The target is 4a-hydroxytetrahydrobiopterin dehydratase from Pseudomonadota.

Target sequence: MDEQTASWREQGKPPMLFKRFAFGSYAQTRAFLDALAALSEETGQHPQNINFGTTYVNITLDAADGATLGEAERAFAARVNALAGSSG

Starting minibinder sequence: NSSAEVEKAKRALAEILKRKIAELIKKYSSKEMKITMDEETLEVTITVTAKTKKAQKNVLKLVSKLLNLLQEFLENVKKAEQ

Co-folded model of the target and the binder:
């Protein structure tokens, strides 16, 4: 496990990355989701699953080839982590 | 009792939100994208079932629309509580 996927859980068959992001307010949750959409549009990479409420977002990333999580998925996970942090 | 009136207003607002979300779910659901909502928690799940660029762009549009609806709902609940 490296720093790019800190706190992401590898699970499932085929393997996927999962992380729950929690926020202190709806404004923060919205800002994160808006930033995630912009990141997806920039990179062409889209989460397999987005599940959210007013103060949380759960994200699942699948493998591009349907079998093995690669560097592209892990790099995307690291960028998503940055969106949630105060460094944003 | 103003507490009872506030709760009635909040239920009415929640019903409006549920209906608007249901309309978006019906409009955007497809074989490539699935959207569900838990009516008690208002938890929304978006799953892309096929990796077409059209389906992926529709997810972005849907999330934006849902965020606007939730923001409007929360603002209206605050007004009802004042």
């Amino acid at each position: 496990m490296d720093e790019q996927t800190a706190s992401w859980r590898e699970q499932g068959k085929p393997p996927m990355l999962f992380k729950r992001f929690a926020f202190g307010s709806y404004a923060q949750t919205r800002a994160f989701l808006d930033a995630l959409a912009a990141l997806s549009e920039e990179t062409g990479q889209h989460p397999q699953n987005i599940n959210f409420g007013t103060t949380y977002v759960n994200i699942t990333l699948d493998a591009a080839d349907g079998a093995t999580l690669g560097e592209a998925e892990r790099a995307f996970a690291a960028r998503v982590n940055a969106l949630a942090g105060s460094s944003g | 009792n103003s507490s009872a009136e506030v709760e009635k207003a909040k239920r009415a607002l929640a019903e409006i939100l549920k209906r608007k979300i249901a309309e978006l779910i019906k409009k955007y659901s497809s074989k490539e994208m699935k959207i569900t909502m838990d009516e008690e928690t208002l938890e929304v799940t978006i799953t892309v079932t096929a990796k077409t660029k059209k389906a992926q762009k529709n997810v972005l549009k849907l999330v934006s629309k849902l965020l606007n609806l939730l923001q409007e709902f929360l603002e209206n609940v605050k007004k009802a509580e004042q």

Every structure and outcome here reflects a computer prediction of the interface, not a laboratory measurement.

The first candidate makes the replacement L60A in the binder's second helix, where leucine rests against target A37 and H46. The prediction is no real change in binding. Alanine only grazes A37, which suggests that the leucine's bulk is dispensable here. The parent sequence, meaning the best design so far, keeps L60.

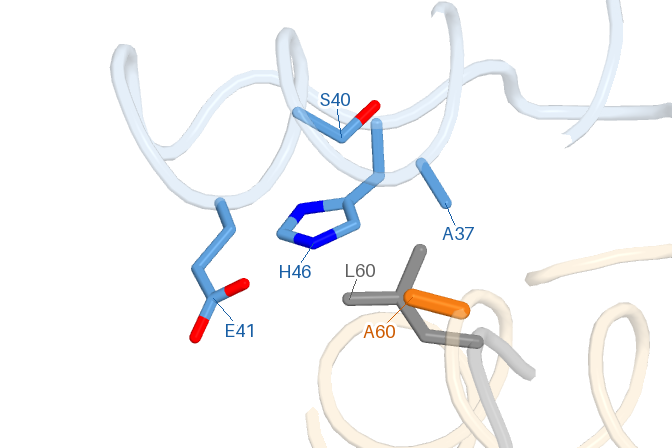
L60A near target A37, S40, E41 and H46, with the old side chain gray, the new one orange and target residues blue. Throughout, dashed lines are the polar contacts of just the one model drawn; the text counts only contacts that most of the models share.

Along the same helix, L67P replaces a leucine that nestles among target Y26, R30, L33 and F52. Predicted affinity goes down. Proline keeps a backbone hydrogen bond to Y26 but packs only against R30. It probably fills this hydrophobic patch poorly, and it may also strain the helix.

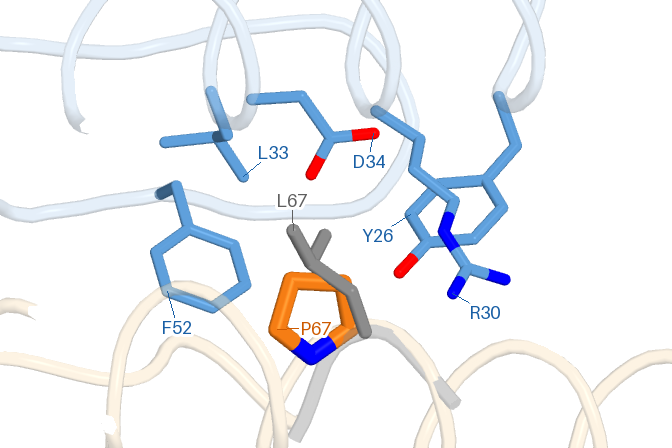
L67P with target Y26, R30, L33 and F52.

L60Y puts an aromatic ring in place of the leucine beside target A37 and H46. In predicted binding, this candidate is on par with the parent sequence. Tyrosine adds target L36, S40 and I50 as partners and hydrogen bonds to S40, while binder V63 loses target L33. Position 60 seems to tolerate both small and large side chains.

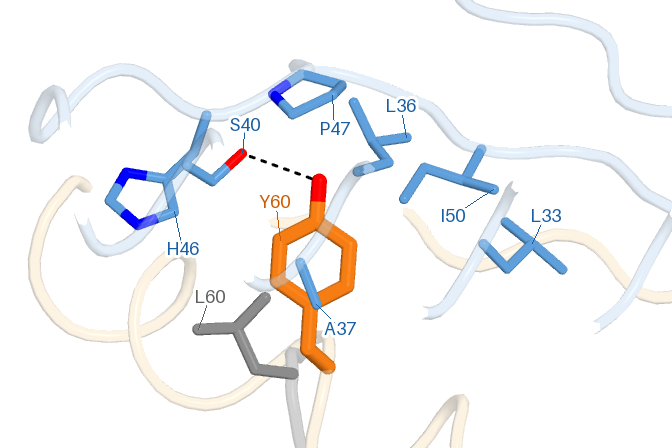
L60Y with target L36, A37, S40, H46 and I50.

L67Y exchanges the leucine lying against target Y26, R30, L33 and F52 for tyrosine. This binder is predicted to fall far short of the parent sequence. The ring meets Y26 and R30 but not L33 or F52, and binder L70 loses Y26. Both replacements at position 67 give up L33 and F52, so leucine's shape probably matters for reaching them.

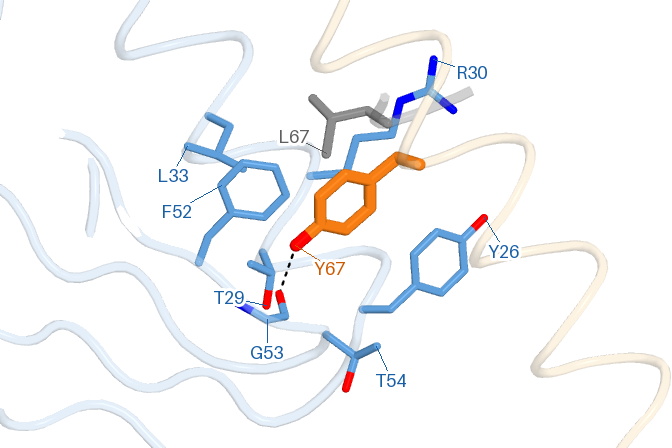
L67Y with target Y26, R30, L33 and F52.

On the binder's second strand, V44I enlarges a valine that just brushes target F52. Computed affinity turns out higher, and I44 enters the parent sequence. Isoleucine sits against F52 and their backbones form a hydrogen bond, although binder V63 loses target L33. The extra carbon may help settle the strand in this pose.

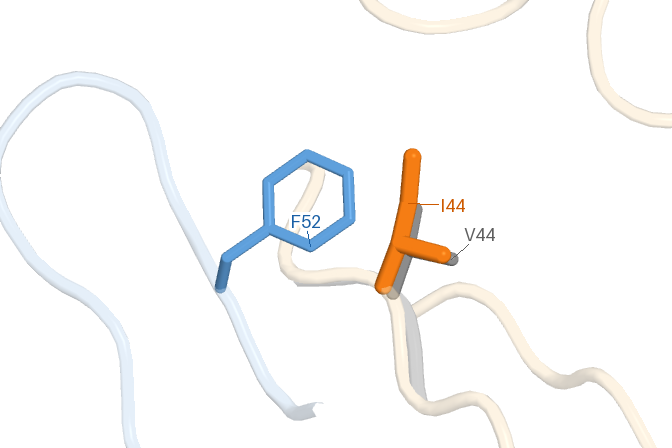
V44I beside target F52.

Nearby on that strand, L42Y changes a leucine with only a glancing contact to target F52. According to the model, recognition of the target probably stays about the same. Tyrosine finds no steady partner, and the pose shifts: binder E43 releases target N51 and Y56, while binder T45 bonds to Y56 and binder I46 pairs with F52. These exchanges may roughly cancel, and L42 stays.

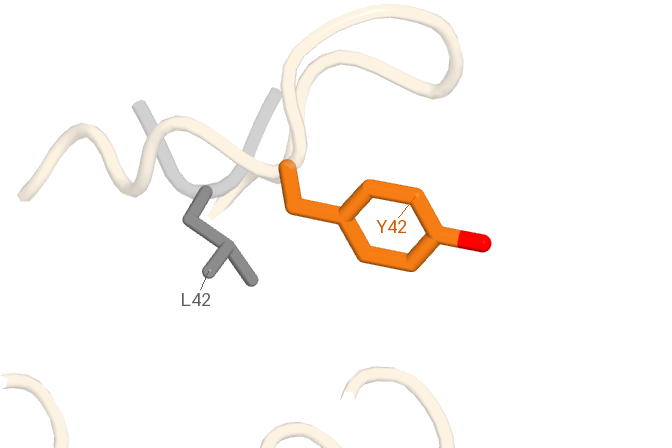
L42Y, with the old binder laid onto the new pose and no target residue close enough to draw.

Back on the second helix, L66K puts a charge where leucine leans on target F52. The result is a worse predicted binder. Lysine makes no lasting target contact, and the pose shifts with the same exchange of strand contacts seen for L42Y. A charged group is probably unwelcome at this nonpolar site.

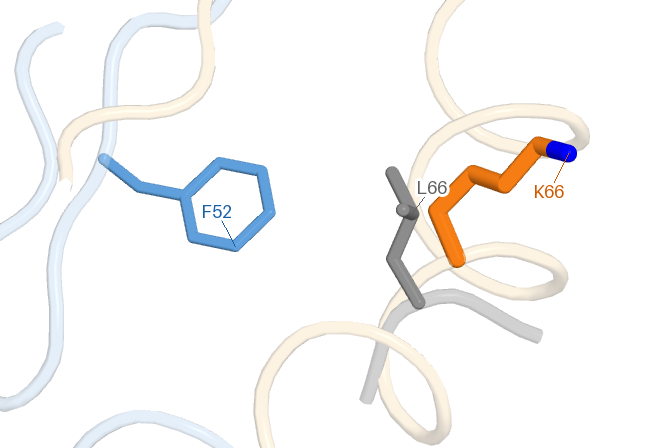
L66K beside target F52.

V48F enlarges a second-strand valine whose backbone pairs with that of target Q48. Modelled affinity drops. Phenylalanine keeps the bond and reaches target H46, and binder Q56 gains target G44, but binder L66 loses target F52. The ring may be too bulky for the strand and helix to sit comfortably against the target.

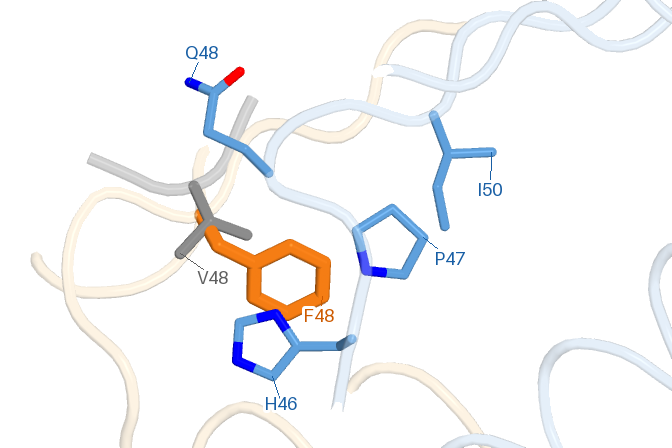
V48F with target H46, P47, Q48 and I50.

Early in the second helix, Q56K replaces a glutamine resting on target H46. The model rates this binder superior to the parent sequence, so K56 is carried forward. Lysine keeps H46 and adds a salt bridge to target D62. The pose shifts too, with binder T45 and I46 taking over from E43. Since that exchange also accompanies L42Y and L66K, the new charge pair is the likelier source of the gain.

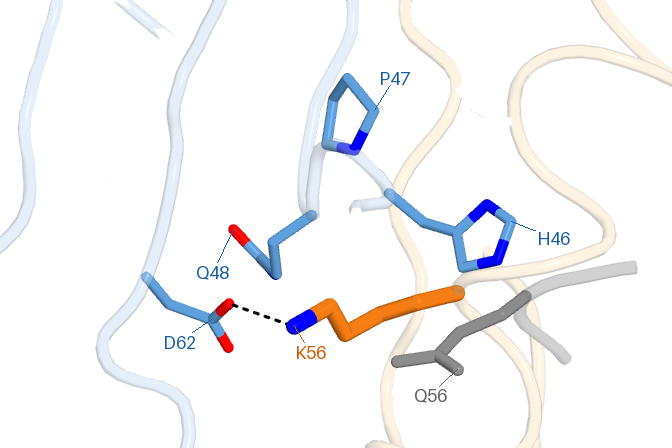
Q56K with target H46, P47, Q48 and D62, the old binder laid onto the new pose.

I44V restores valine on the second strand, where isoleucine now only skims target F52 and G53. The candidate underperforms the parent sequence in predicted binding. Valine skims the same residues plus target T54, so the contacts do not explain the loss.

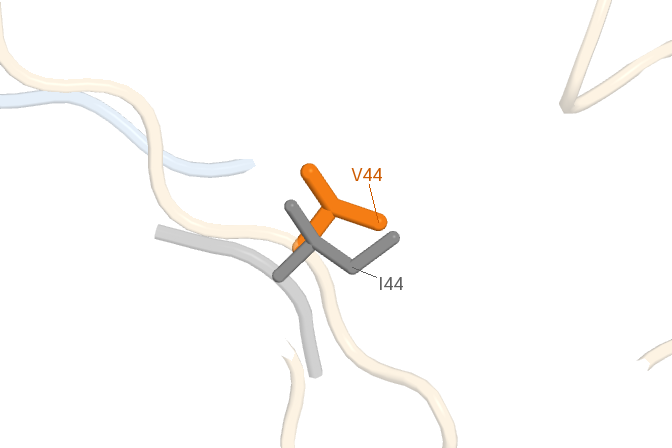
I44V, with no target residue close enough to draw.

L70Q puts a polar side chain in place of a second-helix leucine that presses on target Y26. Predicted affinity comes out lower. Glutamine makes only faint contact with target Y26, F52, G53 and T54, and more distant contacts loosen, including binder L60 against target P47. An amide probably covers the Y26 ring less well than leucine does.

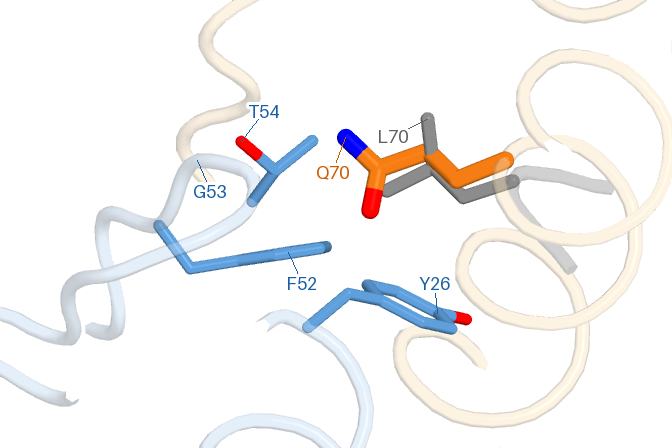
L70Q with target Y26, F52, G53 and T54.

V48A trims the strand valine, whose backbone in the current pose pairs with target I50. The model suggests that recognition is severely impaired. Alanine pairs with target Q48 instead, binder T45 and I46 lose target Y56 and F52, and binder E43 returns to the interface. Valine's branched side chain favors strands and may help hold this alignment.

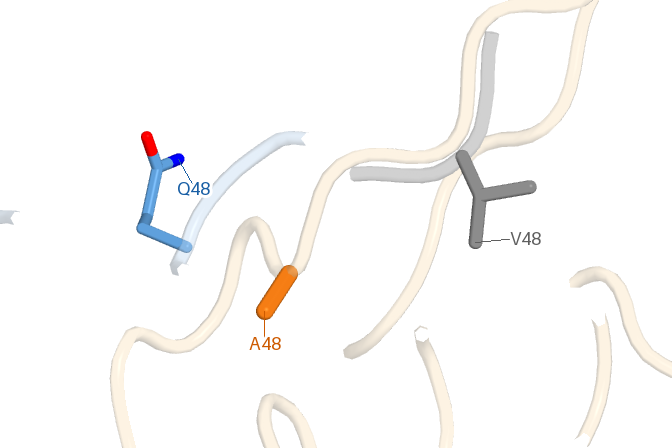
V48A beside target Q48, the old binder laid onto the new pose.

V48F is next tried with K56 present, replacing that same valine opposite target I50. This gives a far worse predicted binder. The pose shifts, phenylalanine meets target H46 and pairs with target Q48, and the contacts of binder T45 and I46 disappear. With both smaller and larger residues disrupting the pairing, position 48 appears to need something of valine's size.

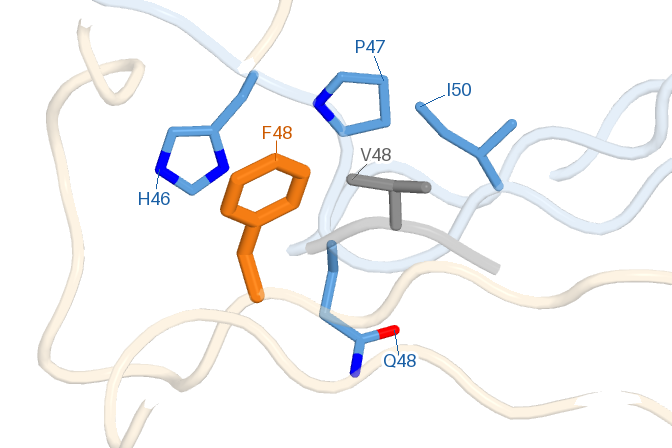
V48F with target H46, P47, Q48 and I50, the old binder laid onto the new pose.

In the middle of the second helix, V63W replaces a valine tucked against target L33, I50 and F52. Computed affinity falls sharply. Tryptophan touches target L33, A37 and I50 and hydrogen bonds to the L33 backbone, but loses F52. Binder A50 and K53 also lose bonds to target Q48 and A64, suggesting that the large ring pushes other parts of the interface out of place.

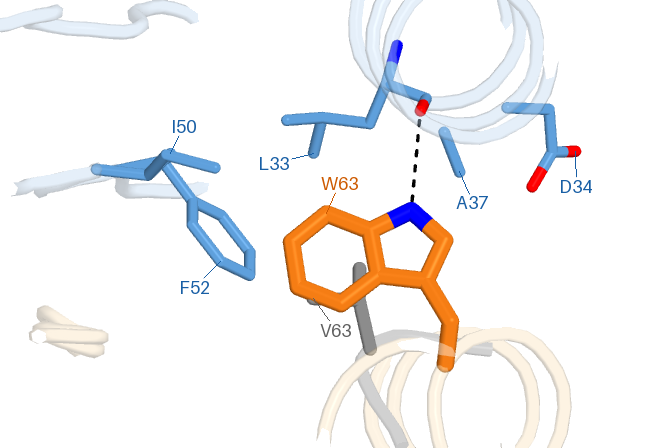
V63W with target L33, A37, I50 and F52.

Further along the helix, Q71F swaps a glutamine lying against target Y26 for phenylalanine. As a binder, this candidate is expected to be far inferior to the parent sequence. The ring still meets Y26, while binder K56 loses its packing against target D62. The contacts hardly explain so large a loss, though a polar residue may better suit a site near target R30.

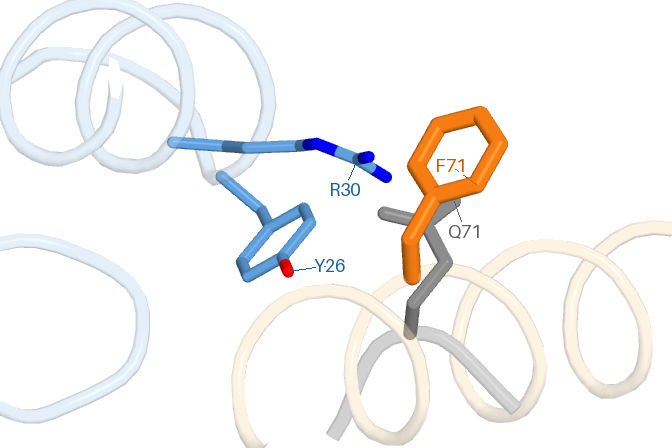
Q71F with target Y26 and R30.

On the binder's first strand, K31L replaces a lysine that has no steady contact with the target. The candidate is predicted to outperform the parent sequence, and L31 is kept. Leucine has no steady target contact either, and binder K53 and L66 lose target A64 and F52, respectively. The contacts do not account for the gain, which might come from a steadier binder fold.

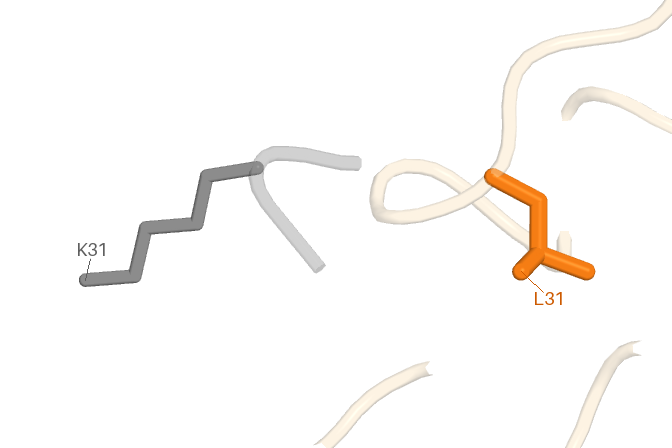
K31L, with the old binder laid onto the new pose and no target residue near enough to show.

With L31 in place, I44V again shortens the strand isoleucine, which lightly brushes target F52, G53 and T54. Predicted affinity is essentially unchanged, and I44 stays. Valine makes the same faint contacts, so isoleucine's advantage seems to depend on the rest of the sequence.

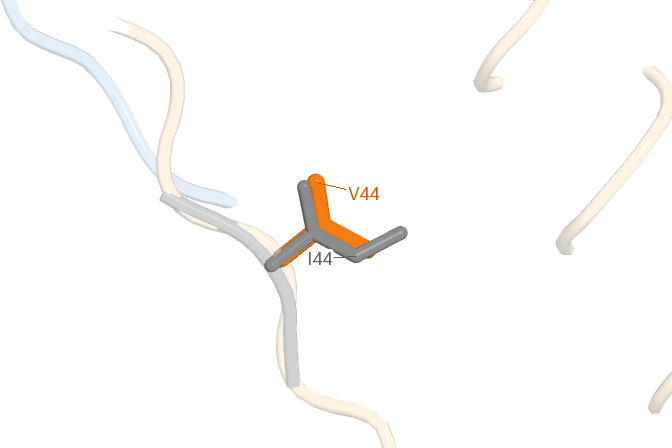
I44V in the binder carrying L31, with no target residue near enough to show.

The best design overall carries K31L, V44I and Q56K. It is predicted to bind far better than the start, with a confidently modelled interface.

Final sequence: NSSAEVEKAKRALAEILKRKIAELIKKYSSLEMKITMDEETLEITITVTAKTKKAKKNVLKLVSKLLNLLQEFLENVKKAEQ

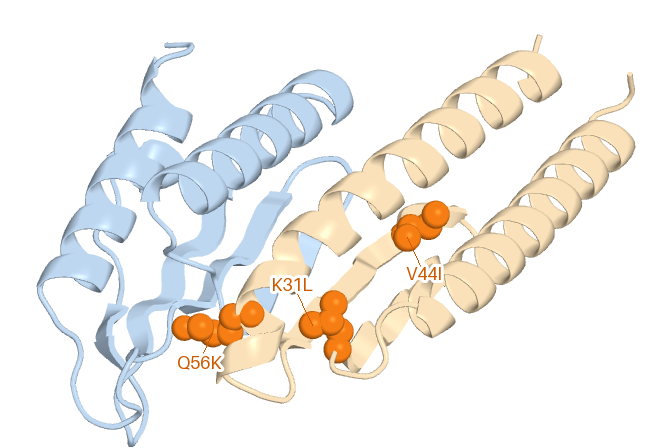
The whole final complex, with the target pale blue, the binder pale orange and side chains that differ from the start as orange spheres.

For this target, the predictions favor a binder that offers a strand and a helix side by side. On the strand, the backbones of binder I46, V48 and A50 pair with target F52, I50 and Q48, while binder T45, T47 and T49 hydrogen bond to target Y56, N51 and N49. On the helix, medium-sized nonpolar residues at V63, L67 and L70 cover the patch formed by target Y26, L33, I50 and F52. Lysine at binder position 56 joins K53 in pairing with target D62, and glutamine is much preferred to phenylalanine at 71.

Elsewhere in the binder, leucine is favored over lysine at 31, isoleucine at 44 helps in some backgrounds, and positions 42 and 60 tolerate the replacements tried. The predictions argue against large aromatic rings at 48, 63, 67 and 71, alanine at 48, proline at 67, and charged or polar substitutes for the leucines at 66 and 70.